The target is a bacterial isonitrile hydratase: MRIAFLLFPALTQLDLTGPAQVLARLGGDARLDLVWRSLDPVMTDAGFAILPTATFDDVKAADLLCIPGGIGVNAVIADDDAMTWVERVGTDASWVTSVCTGSLILGAAGLLRGHRATSHWAWREMLPLFGAIPTAERVVVDRNRVTGGGVTAGIDFALSLTALLRGEDHARAVQLSMEYDPAPPFDAGSPSRAGKALVADFQARMARLAPGREEELRALASKRGFAAL

The starting binder is a 120-residue nanobody: QVQLQESGGGLVQPGGSLRLSCTASESTVRFLYAGWYRQISGKERELVARIIAGSGLSDYSDSVKGRFTITRDNTKNTVYLQMNSLKRGDTAVYYCNAILAEDYITFMIWGQGTQVTVSS

A model of the two together, with the target as the first chain:
């Protein structure tokens, strides 16, 4: 089984490394590739780089495609070579998956039309741009599309995916092996729990620091032939 | 709104030197990493040099290795590209690109570009 993660500049590294750690424990003949256009280091949003294991030319098909998110998502959607690779691999993959804003890349590739899907909470309502049905759950399974919420949800997502691939007993063993039993010290991990003031502050900071991300995404959707909603 | 202010471009003779600067407009942000890219007329934008702000670890394209040096001054929120032994083939628009942090938010921006012209 070939598992291909898209690796791209300014991704949120945990969107990839979280699920990759889980899926590395699938066992059998499963193998992971981190795929970019070259083998040069790819800078993440955390101030360090990740080395690809393969290029777009090396990986022409995969059994499972996983797309992480991050501040580099719009740049990927604007990248014709990257999008061609995502479309090709995703069309033939047995499982088409994402974490965080990676679902926007899947959507822009035409892979989420008519599917229930999720994303990072701040971006989930952009999914209809691509004909997807936004669903406020940490992990959404719709046929062979499996989408996880923001960042840490990638671990939950990958455990759910492990259960689909290898059964619940294997997934429970992987969960134990990782000691995945979260005890967060605070309760601000979602908009409803964080409260309106903290959510509003986060959104205001994003608008000031990264203005025009939503407008750019709408323009990219239009350029790729998606109708305005 | 945070911007990258680029400066230091201009006209220079072959074999000459220029120093490009890229400064973040707000004191509340810090570089996580930065890079210089260039677009030679008729070609796609290409990486020239990059630096991890914390460690100072840097990397260069083969075409500039040994002639260009990227550095940072975190106290001035500035990244520099020292360009020595300039060649006509270095003529391009040079762009700063950075991943920045303010508090718990990370984001990426591009500078507007600065022209470097190497000619007799």
């Amino acid at each position: 089984m070939r598992i291909a993660f898209l690796l791209f500049p300014a991704l949120t590294q945990l969107d990839l490394t979280g699920p990759a750690q889980v899926l590395a424990r699938l066992g059998g003949d499963a193998r992971l590739d981190l795929v970019w256009r070259s083998l040069d280091p790819v800078m993440t949003d955390a101030g360090f780089a990740i080395l690809p294991t393969a290029t777009f030319d090396d990986v022409k098909a995969a059994d499972l495609l996983c797309i992480p998110g991050g501040i580099g998502v719009n740049a990927v959607i604007a990248d014709d070579d990257a999008m061609t690779w995502v479309e090709r691999v995703g069309t033939d993959a047995s499982w088409v998956t994402s974490v965080c804003t990676g679902s926007l890349i899947l959507g822009a590739a035409g892979l989420l039309r008519g599917h229930r899907a999720t994303s990072h909470w701040a971006w989930r309502e952009m999914l209809p741009l691509f004909g997807a049905i936004p669903t406020a759950e940490r992990v959404v399974v719709d046929r062979n599309r499996v989408t996880g919420g923001g960042v840490t949800a990638g671990i939950d997502f990958a455990l759910s995916l492990t259960a689909l691939l290898r059964g619940e007993d294997h997934a429970r063993a992987v969960q134990l092996s990782m000691e995945y039993d979260p005890a967060p010290p605070f309760d601000a991990g979602s908009p409803s729990r964080a409260g309106k003031a903290l959510v509003a502050d986060f959104q205001a900071r994003m608008a000031r620091l990264a203005p025009g991300r939503e407008e750019e995404l709408r323009a990219l959707a239009s350029k790729r032939g998606f109708a305005a909603l | 709104q945070v911007q990258l202010q680029e400066s230091g471009g201009g006209l220079v003779q072959p074999g000459g030197s220029l120093r490009l600067s890229c400064t973040a407009s707000e004191s509340t942000v810090r570089f996580l990493y930065a890079g210089w890219y260039r677009q030679i007329s008729g070609k796609e934008r290409e990486l020239v040099a990059r630096i991890i702000a914390g460690s100072g670890l840097s990397d260069y394209s083969d075409s500039v290795k040994g002639r260009f040096t990227i550095t940072r001054d975190n106290t001035k929120n500035t990244v520099y590209l020292q360009m020595n032994s300039l060649k006509r083939g270095d003529t391009a628009v040079y762009y700063c690109n950075a991943i920045l942090a303010e508090d718990y938010i990370t984001f990426m921006i591009w500078g507007q570009g600065t022209q470097v012209t190497v000619s007799s």

The site has two parts. Target loops supply A10, P41, M43 to A49, and I71, which face all three of the nanobody's binding loops (CDRs). A target helix offers CDR3 the hydrophobic F202, M206 and L209, bordered by the charged D201, R205 and R208. Numbering is sequential along each chain and follows no antibody scheme. All structures and binding effects here are computed, not measured. Each variant is built on the best design so far, called the reference.

The first variant makes two CDR3 changes, A101V and D103S. A101 has no stable contact, while D103 forms a salt bridge with target R205. The pair is predicted to improve binding and becomes the reference. V101 still has no partner and S103 only grazes target R205, but binder E102 now pairs with that arginine. Binder Y104 also gains a hydrogen bond to the backbone of target F202, and binder T106 meets target D45. The loop may simply settle better as a whole.

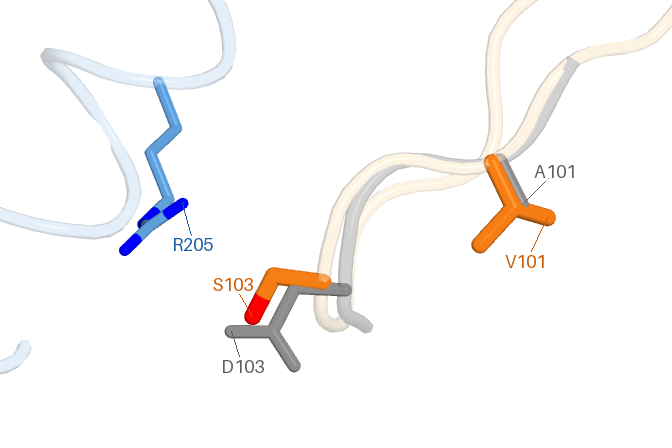
D103S and A101V near target R205, with old side chains in gray, new ones in orange and target residues in blue. These views use one predicted model apiece and draw its polar contacts as dashes; the discussion ignores those that don't recur across predictions.

Next come L32G and Y104E. L32, in CDR1, brushes target D45 to G47, while Y104 lies against target F202 and R205 and hydrogen-bonds to D201 and the F202 backbone. The modelled interface deteriorates sharply. G32 makes no lasting contact, and E104 has only a salt bridge to target R205. An ion pair probably cannot replace the ring's packing and hydrogen bonds, though glycine may also loosen CDR1.

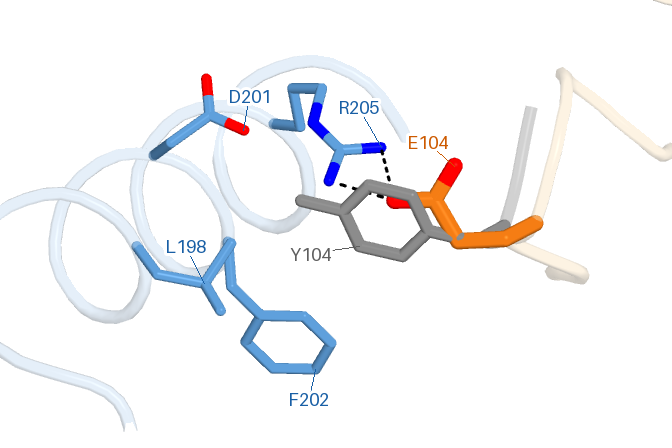
Y104E beside target L198, D201, F202 and R205.

Another variant combines R50A, I105T and F107V. R50, in CDR2, hydrogen-bonds to the backbone of target P41. I105 sits among target F202, R205, M206 and L209, and F107 rests on target L209. These changes are predicted to weaken binding. A50 loses its partner and T105 no longer reaches target F202, although V107 keeps target L209. Shrinking three contact residues together plausibly leaves a looser fit.

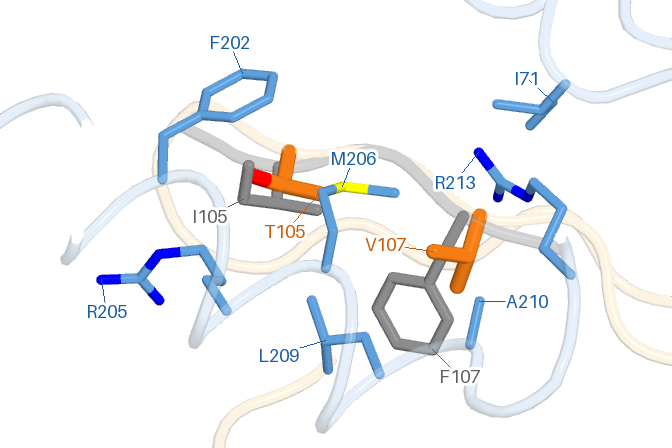
I105T and F107V with target I71, F202, M206 and L209.

A53S, S103D and T106K alter a CDR2 residue without a stable partner, the serine near target R205 and the threonine against target D45. Predicted binding is essentially unchanged, so the reference stays. D103 recovers its salt bridge and K106 hydrogen-bonds to the backbone of target D45, but binder Y104 loses its backbone bond to target F202. The gains and losses may cancel.

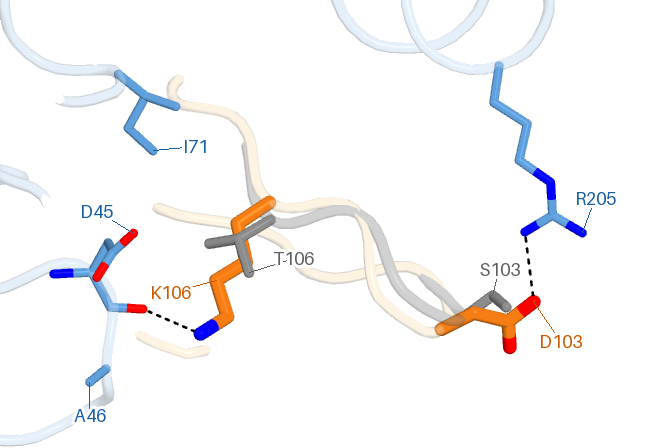
T106K and S103D near target D45, A46, I71 and R205.

L32R, S103T and F107Q replace two residues that lightly touch the target's loop and R205, along with the ring on target L209. The combination is predicted to impair binding. R32 bonds to the backbone of target D45, Q107 contacts target L209 and A210, and T103 stays peripheral. Losses elsewhere, again including binder Y104's backbone bond, may outweigh these additions.

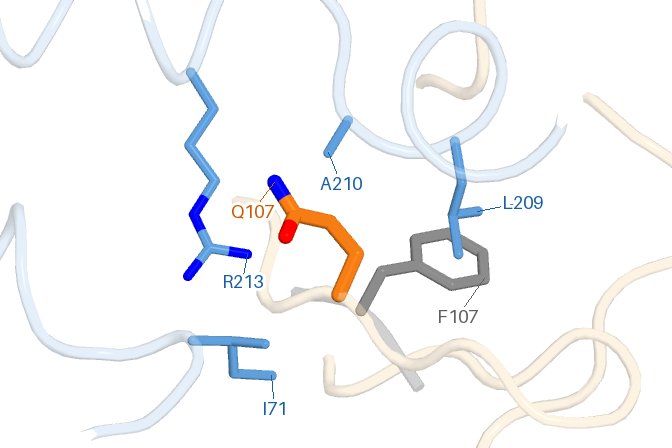
F107Q among target I71, L209, A210 and R213.

In CDR1, L32V and Y33N change the leucine skimming target D45 to G47 and the tyrosine lying on target M43. The modelled interface improves, and both changes are carried forward. The new residues touch what the old ones did, while binder R50 shifts its packing to target M43 and binder I99 reaches target I71. Smaller side chains here may let their neighbours approach the target differently.

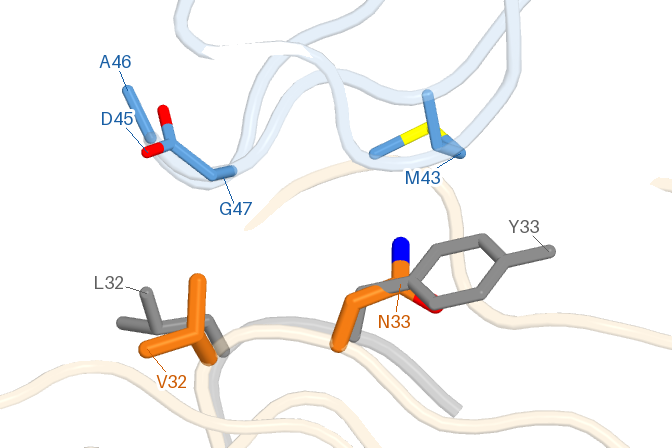
L32V and Y33N beside target M43, D45, A46 and G47.

R50G, A53V and I105V follow. R50 contacts target P41 and M43, A53 grazes target G47, and I105 occupies the patch on the helix. The prediction hardly moves, and the reference is retained. G50 and V53 make little or no contact, and V105 loses target F202 and M206. New packing of binder I52 on target F48 and binder I99 on target D45 may compensate.

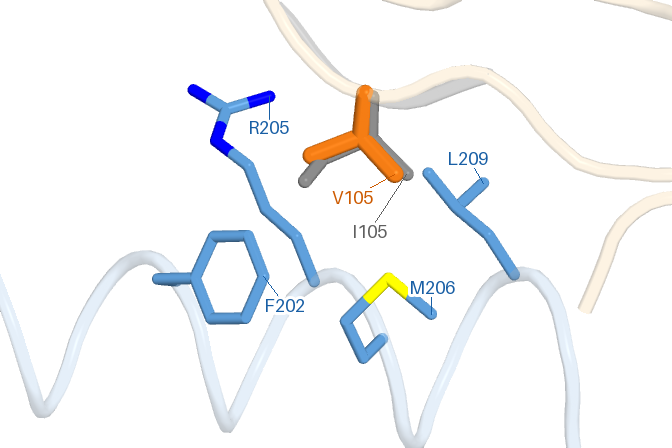
I105V against target F202, R205, M206 and L209.

The same I105V change is then paired with E102H. E102 forms salt bridges with target R205 and R208 and leans on L209. Binding is predicted to weaken. H102 hydrogen-bonds to both arginines, and V105 misses target F202. Since valine was tolerated in the previous combination, the lost negative charge is the likelier cause, though it is not tested alone.

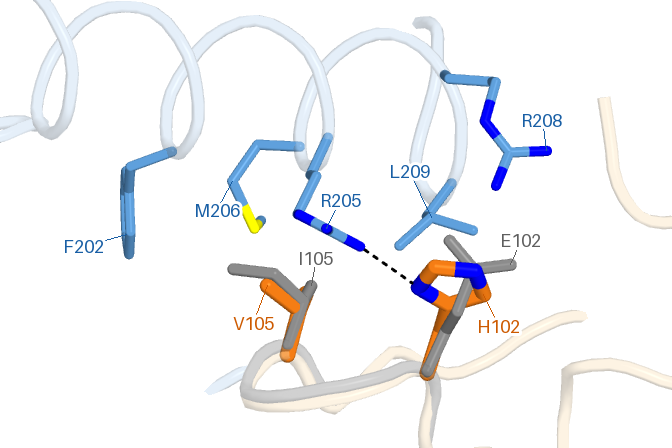
I105V and E102H with target F202, R205, M206, R208 and L209.

I52T and F107W act on both parts of the site, where I52 in CDR2 touches target M43 and F107 touches target L209. The result is a large predicted loss of binding. T52 only skims target M43 and G47, whereas W107 spreads across target I71, M206, L209, A210 and R213. Broader contact need not mean a better fit: the bulky indole may displace the binder, or the hydrophobic contact of I52 may be hard to spare.

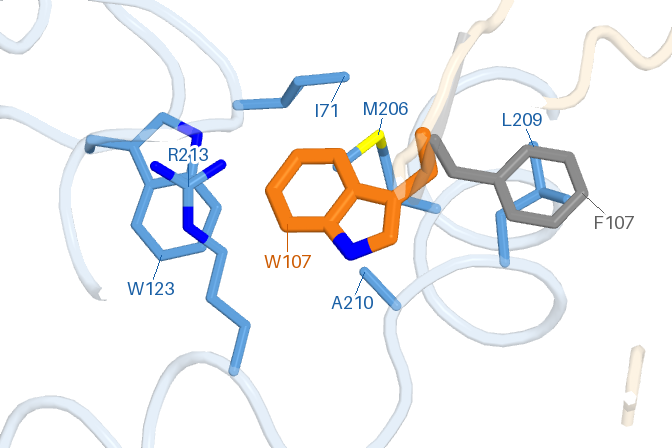
F107W amid target I71, W123, M206, L209, A210 and R213.

The next variant carries R50W, D59E and I105F. R50 contacts target P41 and M43, D59 in CDR2 has no steady partner, and I105 lies on the target helix. Together they are predicted to strengthen binding, making this the new reference. W50 covers target P41, M43 and A49, E59 reaches target P41, and F105 keeps the isoleucine's partners. The aromatic rings probably fill both hydrophobic surfaces more fully. The gain comes even though binder framework residue E44 now approaches the like-charged target D80.

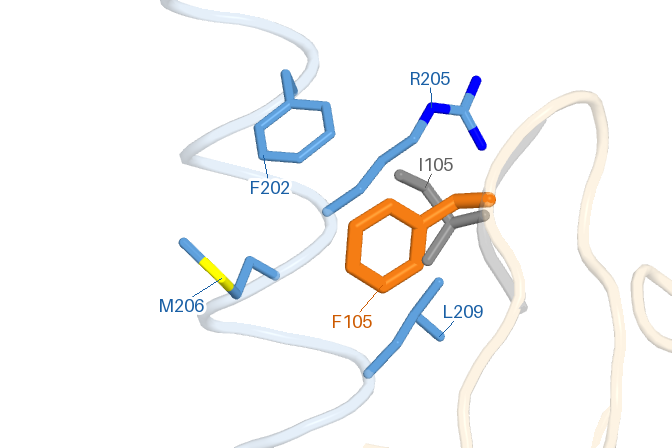
I105F against target F202, R205, M206 and L209.

N33K and S103Q are tried on this background. N33 rests on target M43 and hydrogen-bonds to the backbone of target T44, while S103 sits at the edge of target R205. The modelled interface deteriorates markedly. Q103 gains a hydrogen bond to that arginine, but K33 lacks the backbone bond, and binder W50 and E59 both leave target P41. A long, charged lysine may disturb the fit against this loop.

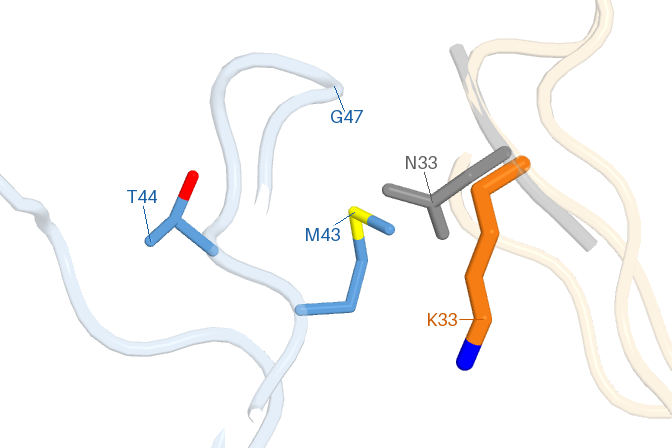
N33K near target M43, T44 and G47.

I52P, I99E and E102R change three contact residues. I52 lies on target M43, G47 and F48, I99 in CDR3 on target A10, D45 and I71, and E102 pairs with target R205 and R208. The variant is predicted to impair binding severely. No reliable bound arrangement emerges, so contacts cannot explain the result. On chemical grounds, proline could distort CDR2, E99 could repel target D45, and R102 could repel the arginines.

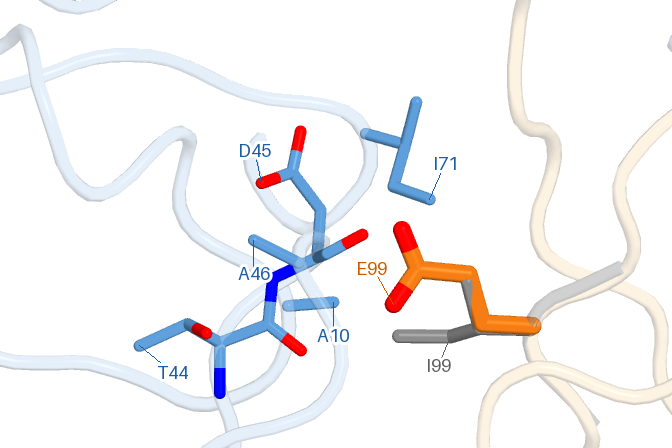
I99E, overlaid on the reference pose, with target A10, T44, D45, A46 and I71.

S103T and F105I modify the serine beside target R205 and return isoleucine to the patch on the helix. Predicted binding weakens. T103 hydrogen-bonds to target R205 and I105 keeps the ring's partners, but binder Y104 loses its bond to the target F202 backbone. This is consistent with phenylalanine filling the patch better, although the threonine could share responsibility.

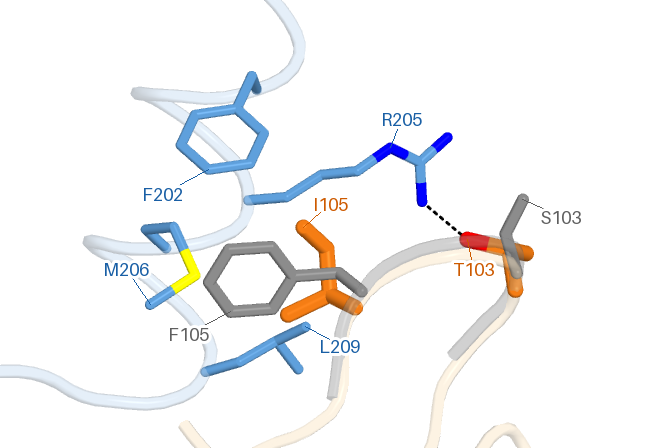
F105I and S103T with target F202, R205, M206 and L209.

Y104I and F105T replace adjacent rings that together span the target helix from D201 to L209. The modelled interface deteriorates greatly. I104 merely grazes target R205, and T105 retains only target R205 and L209. Losing the tyrosine's hydrogen bonds and both rings' contact with target F202 is the likely cost.

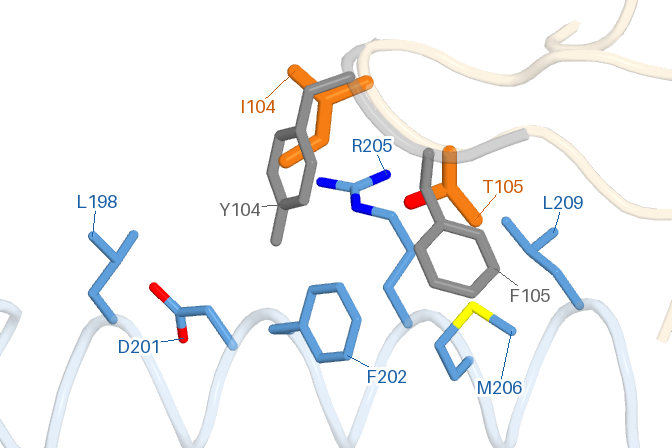
F105T and Y104I along target D201, F202, R205, M206 and L209.

I52Y, F105Q and T106V alter the isoleucine on target M43, G47 and F48, the ring on the helix, and a threonine now just brushing target D45 and I71. They are predicted to weaken binding substantially. Y52 loses target G47, Q105 loses target F202 and R205, and V106 remains marginal. Binder N33 also gives up its backbone bond. Polar glutamine probably suits the hydrophobic patch poorly, and tyrosine may crowd the target loop.

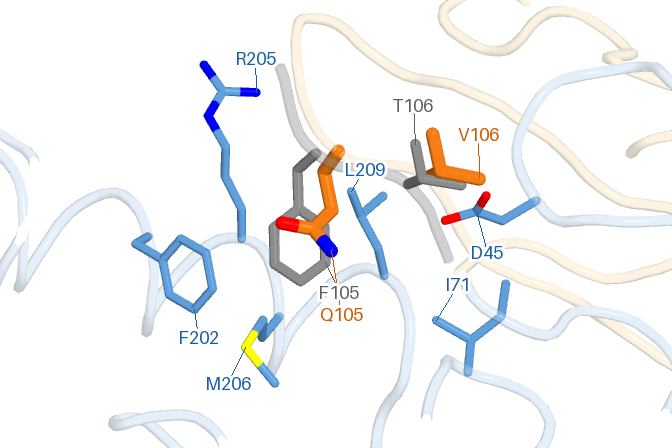
F105Q and T106V with target D45, I71, F202, R205, M206 and L209.

The best design overall carries L32V, Y33N, R50W, D59E, A101V, D103S and I105F. It is predicted to bind far better than the starting nanobody, with moderate confidence in the modelled interface.

Its sequence is: QVQLQESGGGLVQPGGSLRLSCTASESTVRFVNAGWYRQISGKERELVAWIIAGSGLSEYSDSVKGRFTITRDNTKNTVYLQMNSLKRGDTAVYYCNAILVESYFTFMIWGQGTQVTVSS

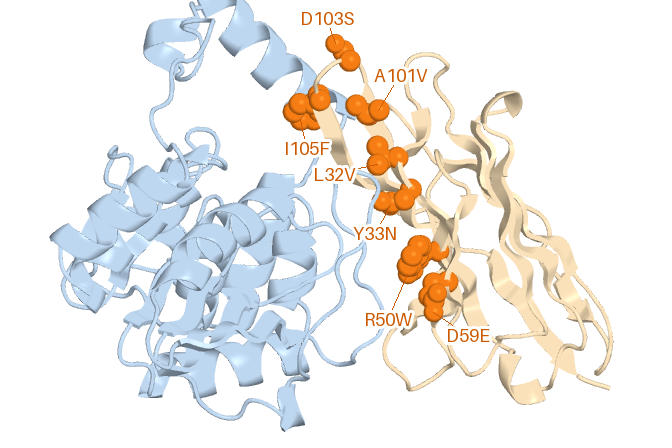
The whole complex, with the target in pale blue, the binder in pale orange and the changed side chains as orange spheres.

Against the target helix, the predictions favor an acidic binder residue at 102 for target R205 and R208, a tyrosine at 104 that both packs and hydrogen-bonds, and phenylalanines at 105 and 107. Against the target loops, they favor compact V32 and N33 in the binder, together with hydrophobic W50, I52 and I99. Binder position 103 does not appear to need a salt bridge.

Because the changes came in groups, these individual preferences are inferences. The predictions argue against removing the ring at binder position 104, placing polar residues at 52 or 105, giving up the negative charge at 102, adding charge at 32, 33 or 99, and enlarging 107 to tryptophan. They favor keeping both parts of the site well packed over adding hydrogen bonds at the edges.